# Mutations at the interface of a nanobody and an archaeal MPN domain protein

The starting design was a 122-residue nanobody, modelled with all three complementarity-determining regions (CDRs) and part of its framework against an MPN domain-containing protein from Euryarchaeota.

Target sequence: MFTSSLVFSRMAVHGISRDLLAMLFELGREHHPNEFVAVLRERDGIIRDLDLVPGTIVREESASFRIDMLPLDIHQAGSAHSHPNGVLSPSSADLRFFPTVGRYHIIVGYPYRERDWRCYRADGSPTHLEVVE

Starting nanobody: EVQLVESGGGVVQPGRSLRLSCAASGFKIRYFRTHWVRQAPGKGLEWIGNITVSGGTNYNPSLKSLVTISRDDSTNTLYLQMNSLRAEDTAIYYCARSIFDGGNIPDGLTYWGKGTLVTVSS

Structure prediction before any mutation:
């Protein structure tokens, strides 16, 4: 009988879910002509979720407090943002921002169609993500 | 204006199920992580769980087998299904929206509903 180890190592990010990629295009269209910014979340090397970053962080008068939540097996992978001008390469400002958020960065661009995206590492070098289920 | 309105509370017998609703307005619930939180009489706030933008759900481990969170994007509504209710589930139930904090754990929940009271009584 074979006994497997319970120790798991974190894999590099290699893919993005089709549904999440479609969401990025939808966010681009919804915000056009303004940019959106999001933080990307991965599990097991696949980007499947995001948290939208508001354009301005607004403190309401209601109390804010930290809720104790167990750590999730969902990790911050990097960022996504949109370019209303359709240019899919990062700007100088993008390149200063990328290292502060993580290792993988997606740009979607007008007109936000299936091919209107690219992925980059924090230094701006292109990288490939497989589109998965 | 961002608003969250809970409904569906009331008096229910132990062992029964109940579904709470949270109607959101002023934002599209599809694009935000949202939470259910409750407060029993004389106790602090207890996080029940959340639903992420992709539809993934995370739950307080002590409640995991008893609750299900879902979302209907077409009606902009968050749901909490509670099963096998017990007297200790008597509480005011709130839905809430996170402010993004860039980390693995949110800094806080900024927009809250007024809550809906659930009383589990034999």
């Amino acid at each position: 009988m074979f006994t497997s180890s319970l120790v798991f190592s974190r894999m590099a990010v290699h893919g993005i879910s089709r549904d999440l990629l479609a969401m990025l295009f939808e966010l681009g269209r919804e915000h056009h002509p303004n940019e959106f910014v999001a933080v990307l979340r991965e599990r097991d090397g696949i980007i499947r979720d995001l948290d939208l970053v508001p354009g301005t962080i607004v403190r309401e008068e209601s109390a804010s407090f930290r809720i104790d939540m167990l750590p999730l097996d969902i990790h911050q992978a990097g960022s996504a943002h949109s370019h209303p001008n359709g240019v899919l390469s990062p700007s100088s400002a993008d390149l200063r921002f990328f290292p502060t958020v993580g290792r993988y960065h997606i740009i979607v661009g007008y007109p936000y169609r299936e091919r209107d995206w690219r992925c980059y590492r924090a230094d701006g070098s292109p990288t490939h993500l497989e589109v998965v289920e | 204006e961002v608003q969250l309105v809970e409904s569906g509370g009331g008096v229910v017998q132990p062992g029964r199920s109940l579904r709470l609703s949270c109607a959101a307005s002023g934002f599209k619930i599809r694009y935000f992580r949202t939470h259910w939180v409750r407060q029993a009489p004389g106790k602090g706030l207890e996080w029940i769980g959340n639903i992420t933008v992709s539809g993934g759900t995370n739950y307080n481990p002590s409640l995991k087998s008893l609750v299900t969170i879902s979302r209907d994007d077409s009606t902009n509504t968050l749901y909490l299904q509670m099963n096998s209710l017990r007297a200790e589930d008597t509480a005011i139930y709130y839905c809430a929206r996170s402010i993004f904090d860039g980390g693995n754990i949110p800094d806080g929940l900024t927009y809250w509903g007024k809550g809906t009271l659930v009383t589990v009584s034999s």

All structures and binding changes were computed predictions rather than measurements. Numbering is sequential along each chain and follows no antibody scheme.

CDR1 lay along a target helix, where Lys28 and Arg30 formed salt bridges with target Glu30 and Glu26, and Tyr31 rested against target Met23 and Leu27. Binder Arg33 paired with target Asp51, while CDR2 hydrogen-bonded to target Asp49 on the same strand. CDR3 and the framework covered hydrophobic target residues, including Val39, Val53, Phe65, Ile67 and Met69. Each candidate was made from, and compared with, the best design at that point, called the parent.

## Ser54Tyr and Gly108Tyr

Ser54Tyr and Gly108Tyr were examined together, and predicted binding was greatly diminished. In the parent, Ser54 of CDR2 hydrogen-bonded to target Asp49, and Gly108 of CDR3 grazed target Phe65. Aromatic rings may have crowded either site, but the candidate could not be placed reliably on the target.

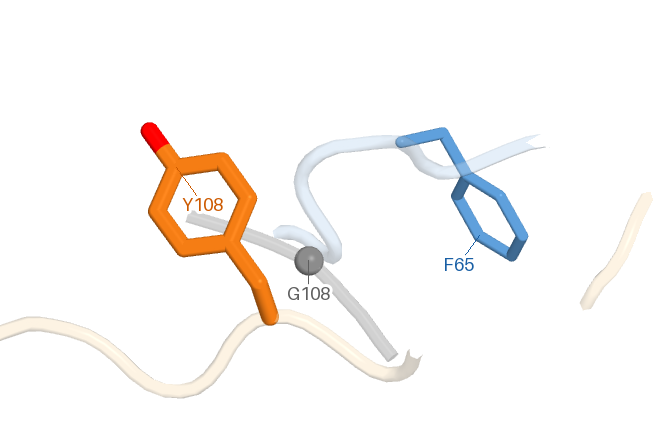
Gly108Tyr overlaid on the parent's pose near target Phe65, with the old residue gray, the new one orange and the target blue. Throughout, dashed lines are the polar contacts of just the one model drawn; the text follows the consensus of the predictions, so the two can differ.

## Phe100Tyr and Asp101Thr

When Phe100Tyr and Asp101Thr were put into CDR3, predicted affinity rose. Tyr100 retained the phenylalanine's contacts with target Val39 and Val53, reached target Gln76 and formed a main-chain hydrogen bond with target Leu52. Position 101 had no stable contact before or after. A hydroxyl-tipped ring plausibly suited this hydrophobic patch with its polar rim, although neither mutation was tested alone. Both were carried forward.

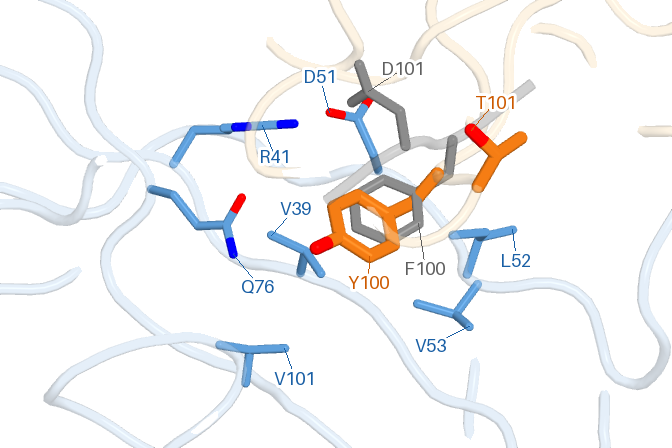
Phe100Tyr and Asp101Thr with target Val39, Leu52, Val53 and Gln76.

## Ser54Tyr and Leu109Val

Ser54Tyr with Leu109Val was predicted to impair binding severely. The pair removed the serine hydroxyl bonded to target Asp49 and shortened the CDR3 side chain lying against target Ile67. No dependable complex emerged. The recurrence of Tyr54 in a large loss cast suspicion on it without isolating it.

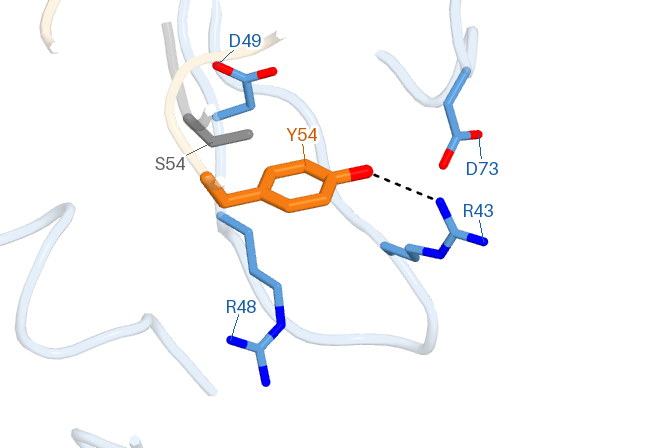
Ser54Tyr with target Arg43, Arg48, Asp49 and Asp73.

## Ile99Leu, Tyr100Glu and Ile105Trp

In the model, Ile99Leu, Tyr100Glu and Ile105Trp seemed highly unfavorable to binding. In the parent's CDR3, Ile99 met target Pro54, Tyr100 covered target Val39 and Val53, and Ile105 skimmed target Arg66. Burying a carboxylate against valines would be costly, but the candidate's position was too uncertain to confirm this explanation.

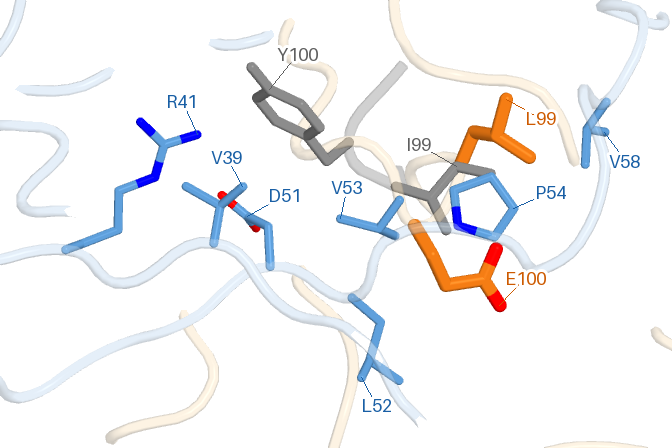
Tyr100Glu and Ile99Leu overlaid on the parent's pose, with target Val39, Val53 and Pro54.

## Arg33Glu, Val53Lys and Ser54Gln

On this prediction, Arg33Glu, Val53Lys and Ser54Gln would make binding much weaker. Although close to target Arg41, binder Arg33 had formed salt bridges with target Asp51 and Asp68, which glutamate would be expected to repel. Lys53 brought charge to where valine had met target Met23 and Leu50, and Gln54 replaced a partner of target Asp49. No credible binding mode remained.

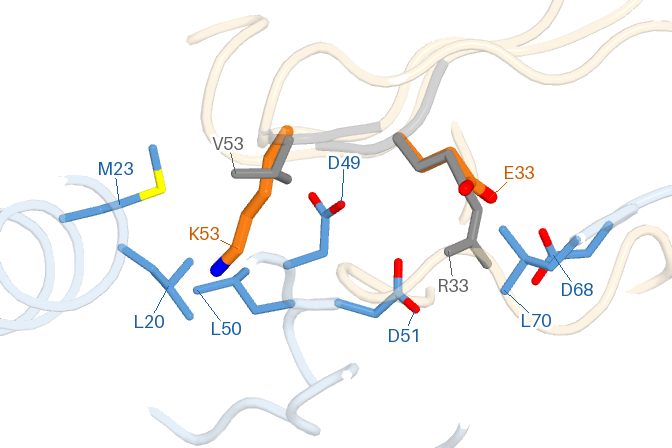
Val53Lys and Arg33Glu overlaid on the parent's pose, with target Met23, Leu50, Asp51 and Asp68.

## Tyr31Lys and Tyr100Asn

This candidate combined Tyr31Lys and Tyr100Asn, and computed binding was sharply diminished. Tyr31 had covered target Met23 and Leu27 while hydrogen-bonding to target Glu26, and Tyr100 had covered target Val39 and Val53. Neither replacement offered a broad, flat surface, which may explain why the nanobody found no settled position.

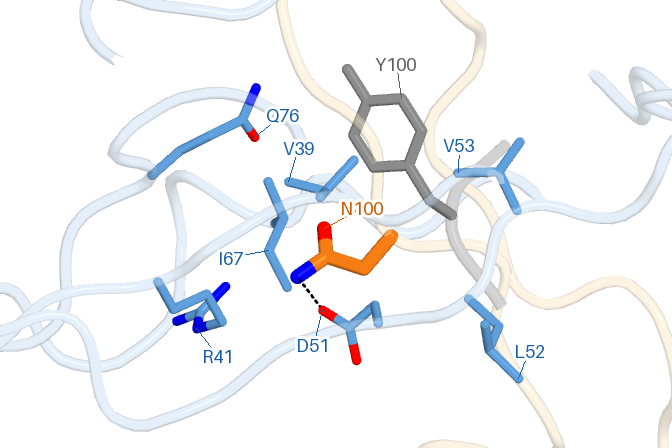
Tyr100Asn with target Val39, Leu52, Val53 and Gln76.

## Tyr31Asn, Arg33Tyr and Leu109Ile

When Tyr31Asn, Arg33Tyr and Leu109Ile were introduced, predicted affinity fell steeply, and the complex became uncertain. CDR1 gave up both its ring against the target helix and its charge opposite target Asp51 and Asp68. These changes probably outweighed the conservative exchange beside target Ile67, although their effects were not separated.

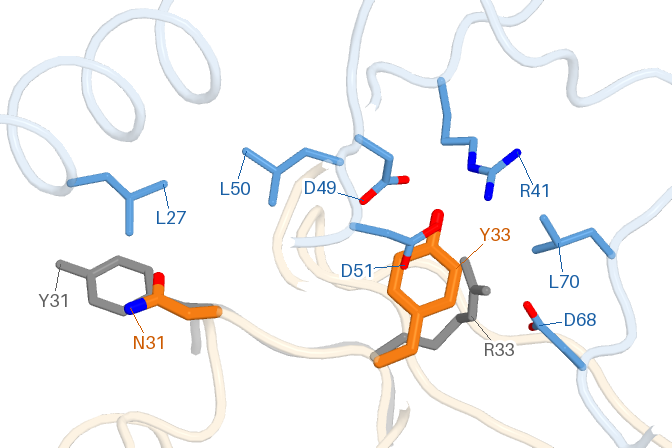
Arg33Tyr and Tyr31Asn overlaid on the parent's pose, with target Leu27, Asp51 and Asp68.

## Ile105Val and Leu109Lys

Ile105Val with Leu109Lys probably impaired binding, according to the model. The nanobody shifted, Val105 lost a marginal contact with target Arg66, and Lys109 found no steady partner where leucine had met target Ile67. A charged side chain may have been ill suited to that hydrophobic surface.

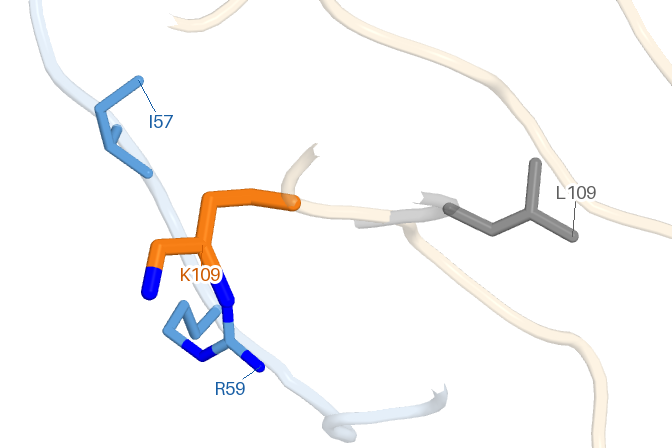
Leu109Lys with target Ile57 and Arg59, the parent overlaid on the candidate's pose.

## Ser54His

Ser54His alone seemed strongly unfavorable to predicted binding. Serine had hydrogen-bonded to target Asp49 through both backbone and side chain, whereas histidine left no trustworthy arrangement of the two proteins. This position could therefore upset the modelled interface by itself, perhaps because a rigid, polar ring fitted poorly against the target strand.

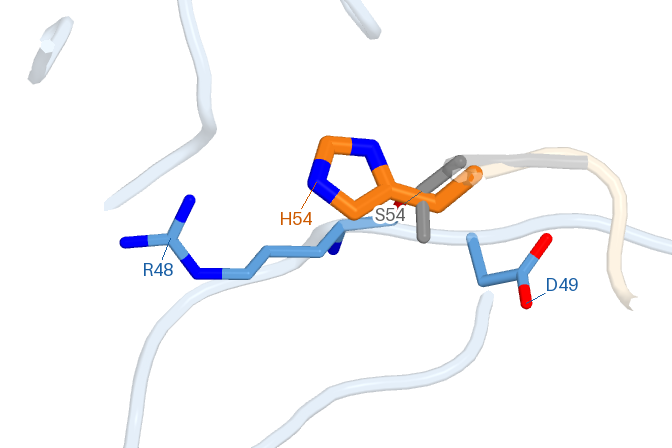
Ser54His with target Arg48 and Asp49.

## Ile99Leu

On this prediction, Ile99Leu would make binding weaker. Leucine still met target Pro54, but the nanobody moved, separating framework Leu45 from target Phe65 and binder Leu109 from target Ile67. Because the two isomers are similarly hydrophobic, the result suggested that isoleucine's branching near the backbone helped to position CDR3.

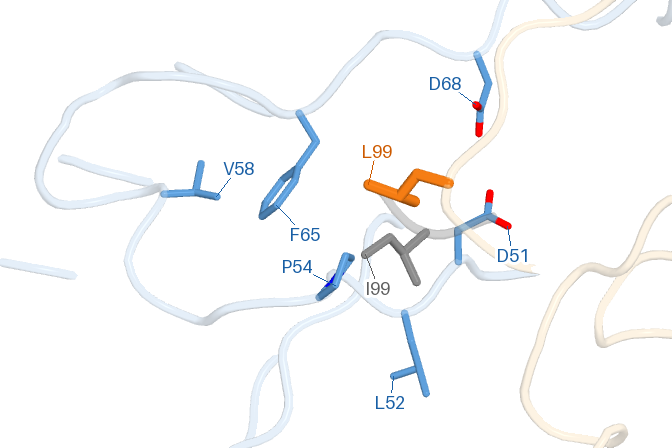
Ile99Leu with target Leu52, Pro54, Val58 and Phe65.

## Arg33Asn and Ile105Leu

Arg33Asn and Ile105Leu were examined as a pair, and modelled binding was greatly diminished. No reliable structure was obtained, but a short, neutral asparagine could not reproduce the salt bridges to target Asp51 and Asp68. Since Ile105 had only brushed target Arg66, the loss of binder Arg33 was the likelier cause.

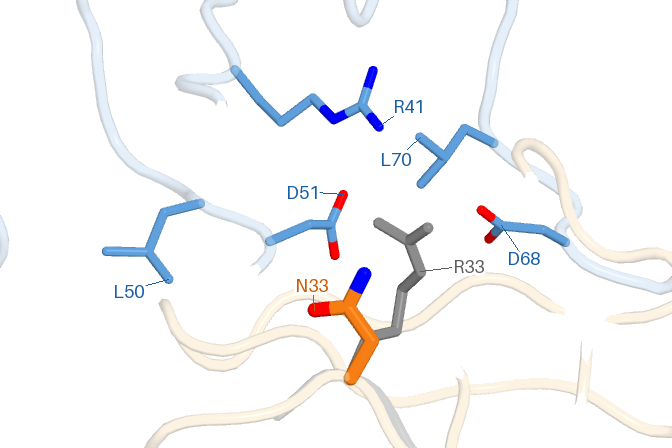
Arg33Asn overlaid on the parent's pose, with target Arg41, Asp51, Asp68 and Leu70.

## Thr52Ile and Val53Trp

When Thr52Ile and Val53Trp were put into CDR2, predicted affinity dropped sharply. Isoleucine lacked the hydroxyl that had bonded to target Asp49, and tryptophan may have been too large for valine's place against target Met23 and Leu50. Either could have accounted for the absence of a convincing complex.

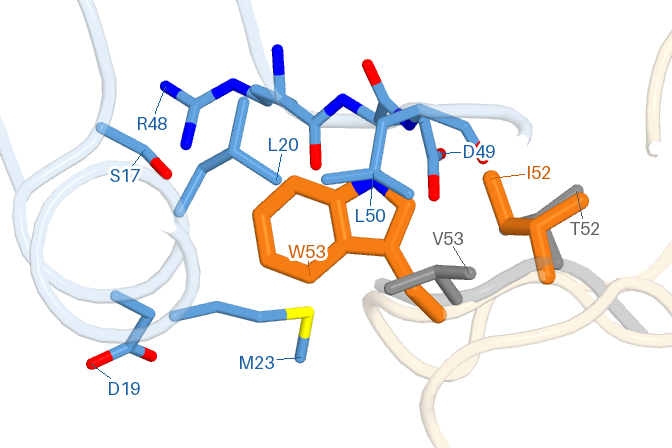
Val53Trp and Thr52Ile overlaid on the parent's pose, with target Met23, Asp49 and Leu50.

## Ser54Arg and Gly108Leu

Ser54Arg with Gly108Leu was predicted to impair binding heavily. Arginine might in principle have replaced serine's hydrogen bonds to target Asp49 with a salt bridge, yet no well-defined interface formed. Leucine may also have strained CDR3 where the flexible glycine had passed target Phe65.

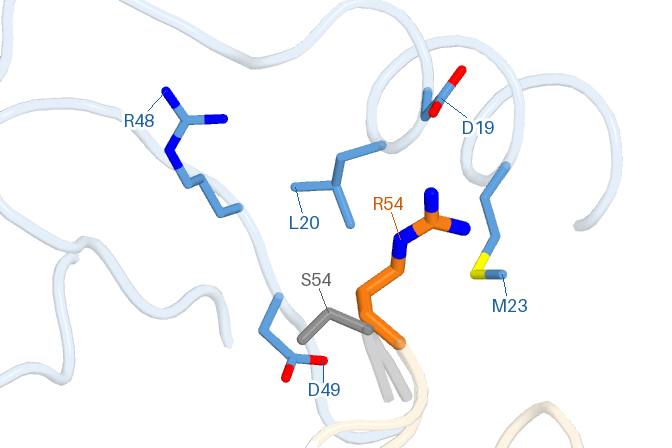
Ser54Arg with target Asp19, Leu20, Arg48 and Asp49.

## Thr110His

Thr110His, when placed in the parent, seemed inconsequential for predicted binding. Histidine settled against target Val58, which the CDR3 threonine had scarcely reached, while binder Leu109 lost contact with target Ile67. The changes may have offset each other, and the parent was retained.

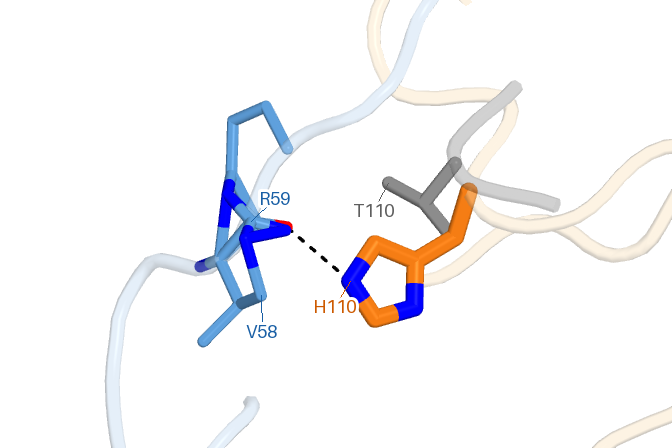
Thr110His with target Val58 and Arg59.

## Thr110Asp

On this prediction, Thr110Asp would make binding stronger. Position 110 exchanged a faint contact with target Val58 for faint ones with target Arg59 and Glu61, and binder Leu109 again parted from target Ile67. These contacts did not explain the gain. Asp110 was carried forward in the new parent.

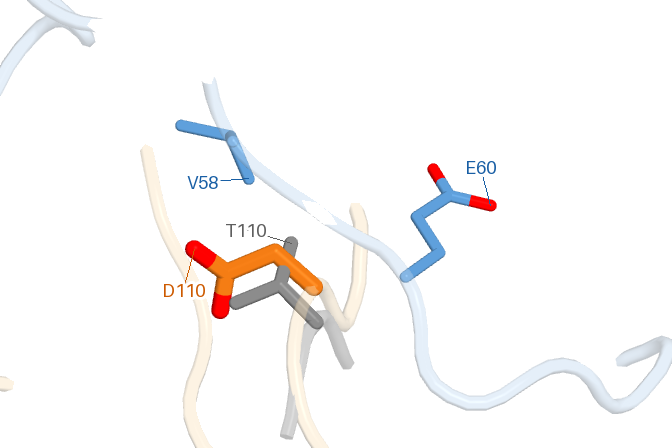
Thr110Asp with target Val58 and Glu60.

## Thr52Asn, Ser54Leu and Asp107Val

Thr52Asn, Ser54Leu and Asp107Val were examined together, and predicted binding was enhanced. Asn52 preserved a hydrogen bond to target Asp49, while Leu54 gave up serine's bonds to that residue and lay against target Asp19, Leu20 and Arg48. In CDR3, Val107 rested on target Asp51, where aspartate had brought like charges together. The nanobody shifted: Arg30 met target Met23, and Arg33 gained a salt bridge with target Asp49 as binder Val53 lost its backbone bond there.

Relief of repulsion and added nonpolar contact were both plausible causes, and no single mutation could be credited. Serine was evidently dispensable at position 54 in this setting. All three mutations were carried forward.

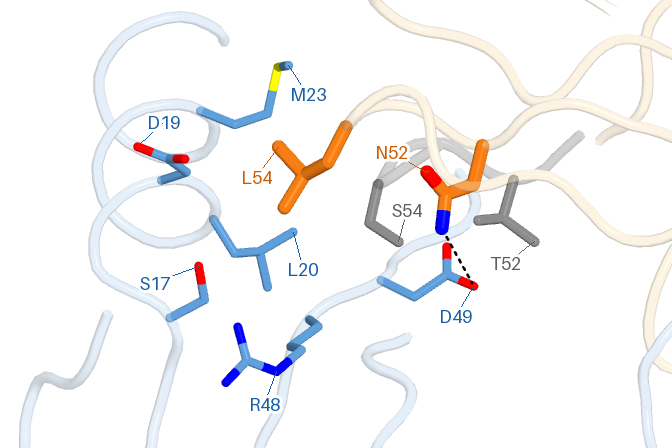
Ser54Leu and Thr52Asn with target Asp19, Leu20, Arg48 and Asp49.

## Thr101Tyr

Thr101Tyr probably made no difference to binding, as modelled. The CDR3 threonine had lightly touched target Arg66, whereas tyrosine leaned on target Ala63. Framework Trp112 meanwhile lost contact with target Phe65, possibly cancelling any benefit. The mutation was not kept.

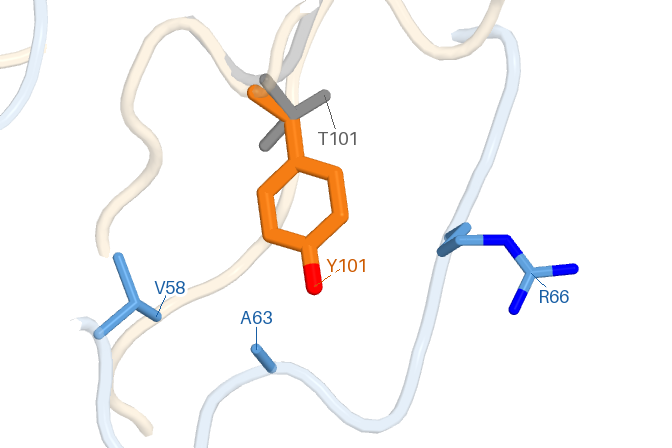
Thr101Tyr with target Val58, Ala63 and Arg66.

## Asn104Tyr

Asn104Tyr seemed to leave predicted binding about the same. Tyrosine gave this previously unengaged CDR3 position a contact with target Arg66. In the framework, Val37 and Trp47 reached target Phe65, Trp47 traded target Ile67 for Asp68, and Trp112 left target Phe65. Contacts appeared merely to be redistributed, and the parent stood.

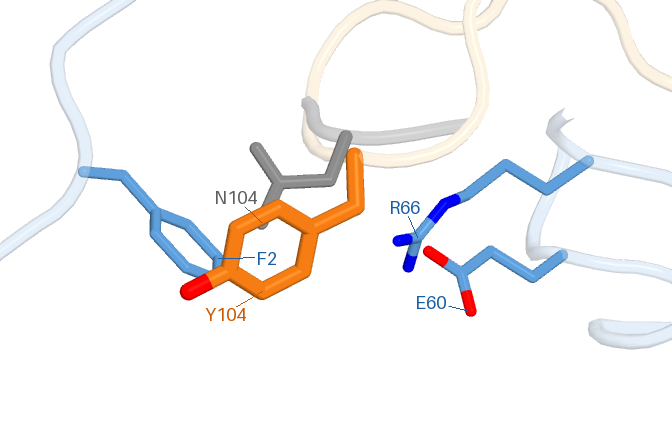
Asn104Tyr with target Phe2, Glu60 and Arg66, the parent overlaid on the candidate's pose.

## The final design and the target's preferences

The best design carried Thr52Asn, Ser54Leu, Phe100Tyr, Asp101Thr, Asp107Val and Thr110Asp. It ranked far above the start in predicted binding, and its interface was modelled with confidence.

Final nanobody: EVQLVESGGGVVQPGRSLRLSCAASGFKIRYFRTHWVRQAPGKGLEWIGNINVLGGTNYNPSLKSLVTISRDDSTNTLYLQMNSLRAEDTAIYYCARSIYTGGNIPVGLDYWGKGTLVTVSS

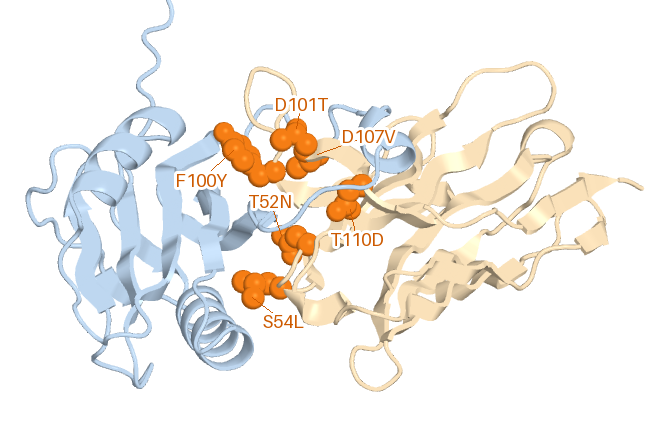
The final complex, with the target pale blue, the binder pale orange and side chains that differ from the start as orange spheres.

The predictions favored aromatic side chains with polar tips at binder positions 31 and 100, the first against the target helix and the second over target Val39 and Val53. They also favored arginine at 33 and a hydrogen-bonding residue at 52, facing the target strand bearing Asp49 and Asp51, with a neutral residue at 107. Compact aliphatic residues suited binder positions 53 and 99, with isoleucine preferred to leucine at 99. Position 54 accepted serine, or leucine in the company of Asn52 and Val107. Aspartate was preferred at 110, where the final model showed a backbone hydrogen bond to target Ser62. Binder Leu45, Trp47, Leu109 and Trp112 covered the target loop bearing Phe65, Ile67 and Met69.

The predictions disfavored histidine at binder position 54. On the weaker evidence of combined mutations, they also disfavored tyrosine, glutamine or arginine there, bulk or charge at 53, large residues at 108, lysine at 109, and the loss of Arg33 or of either ring at 31 and 100. Rings added at 101, 104 or 110 made new contacts but brought no predicted gain in binding.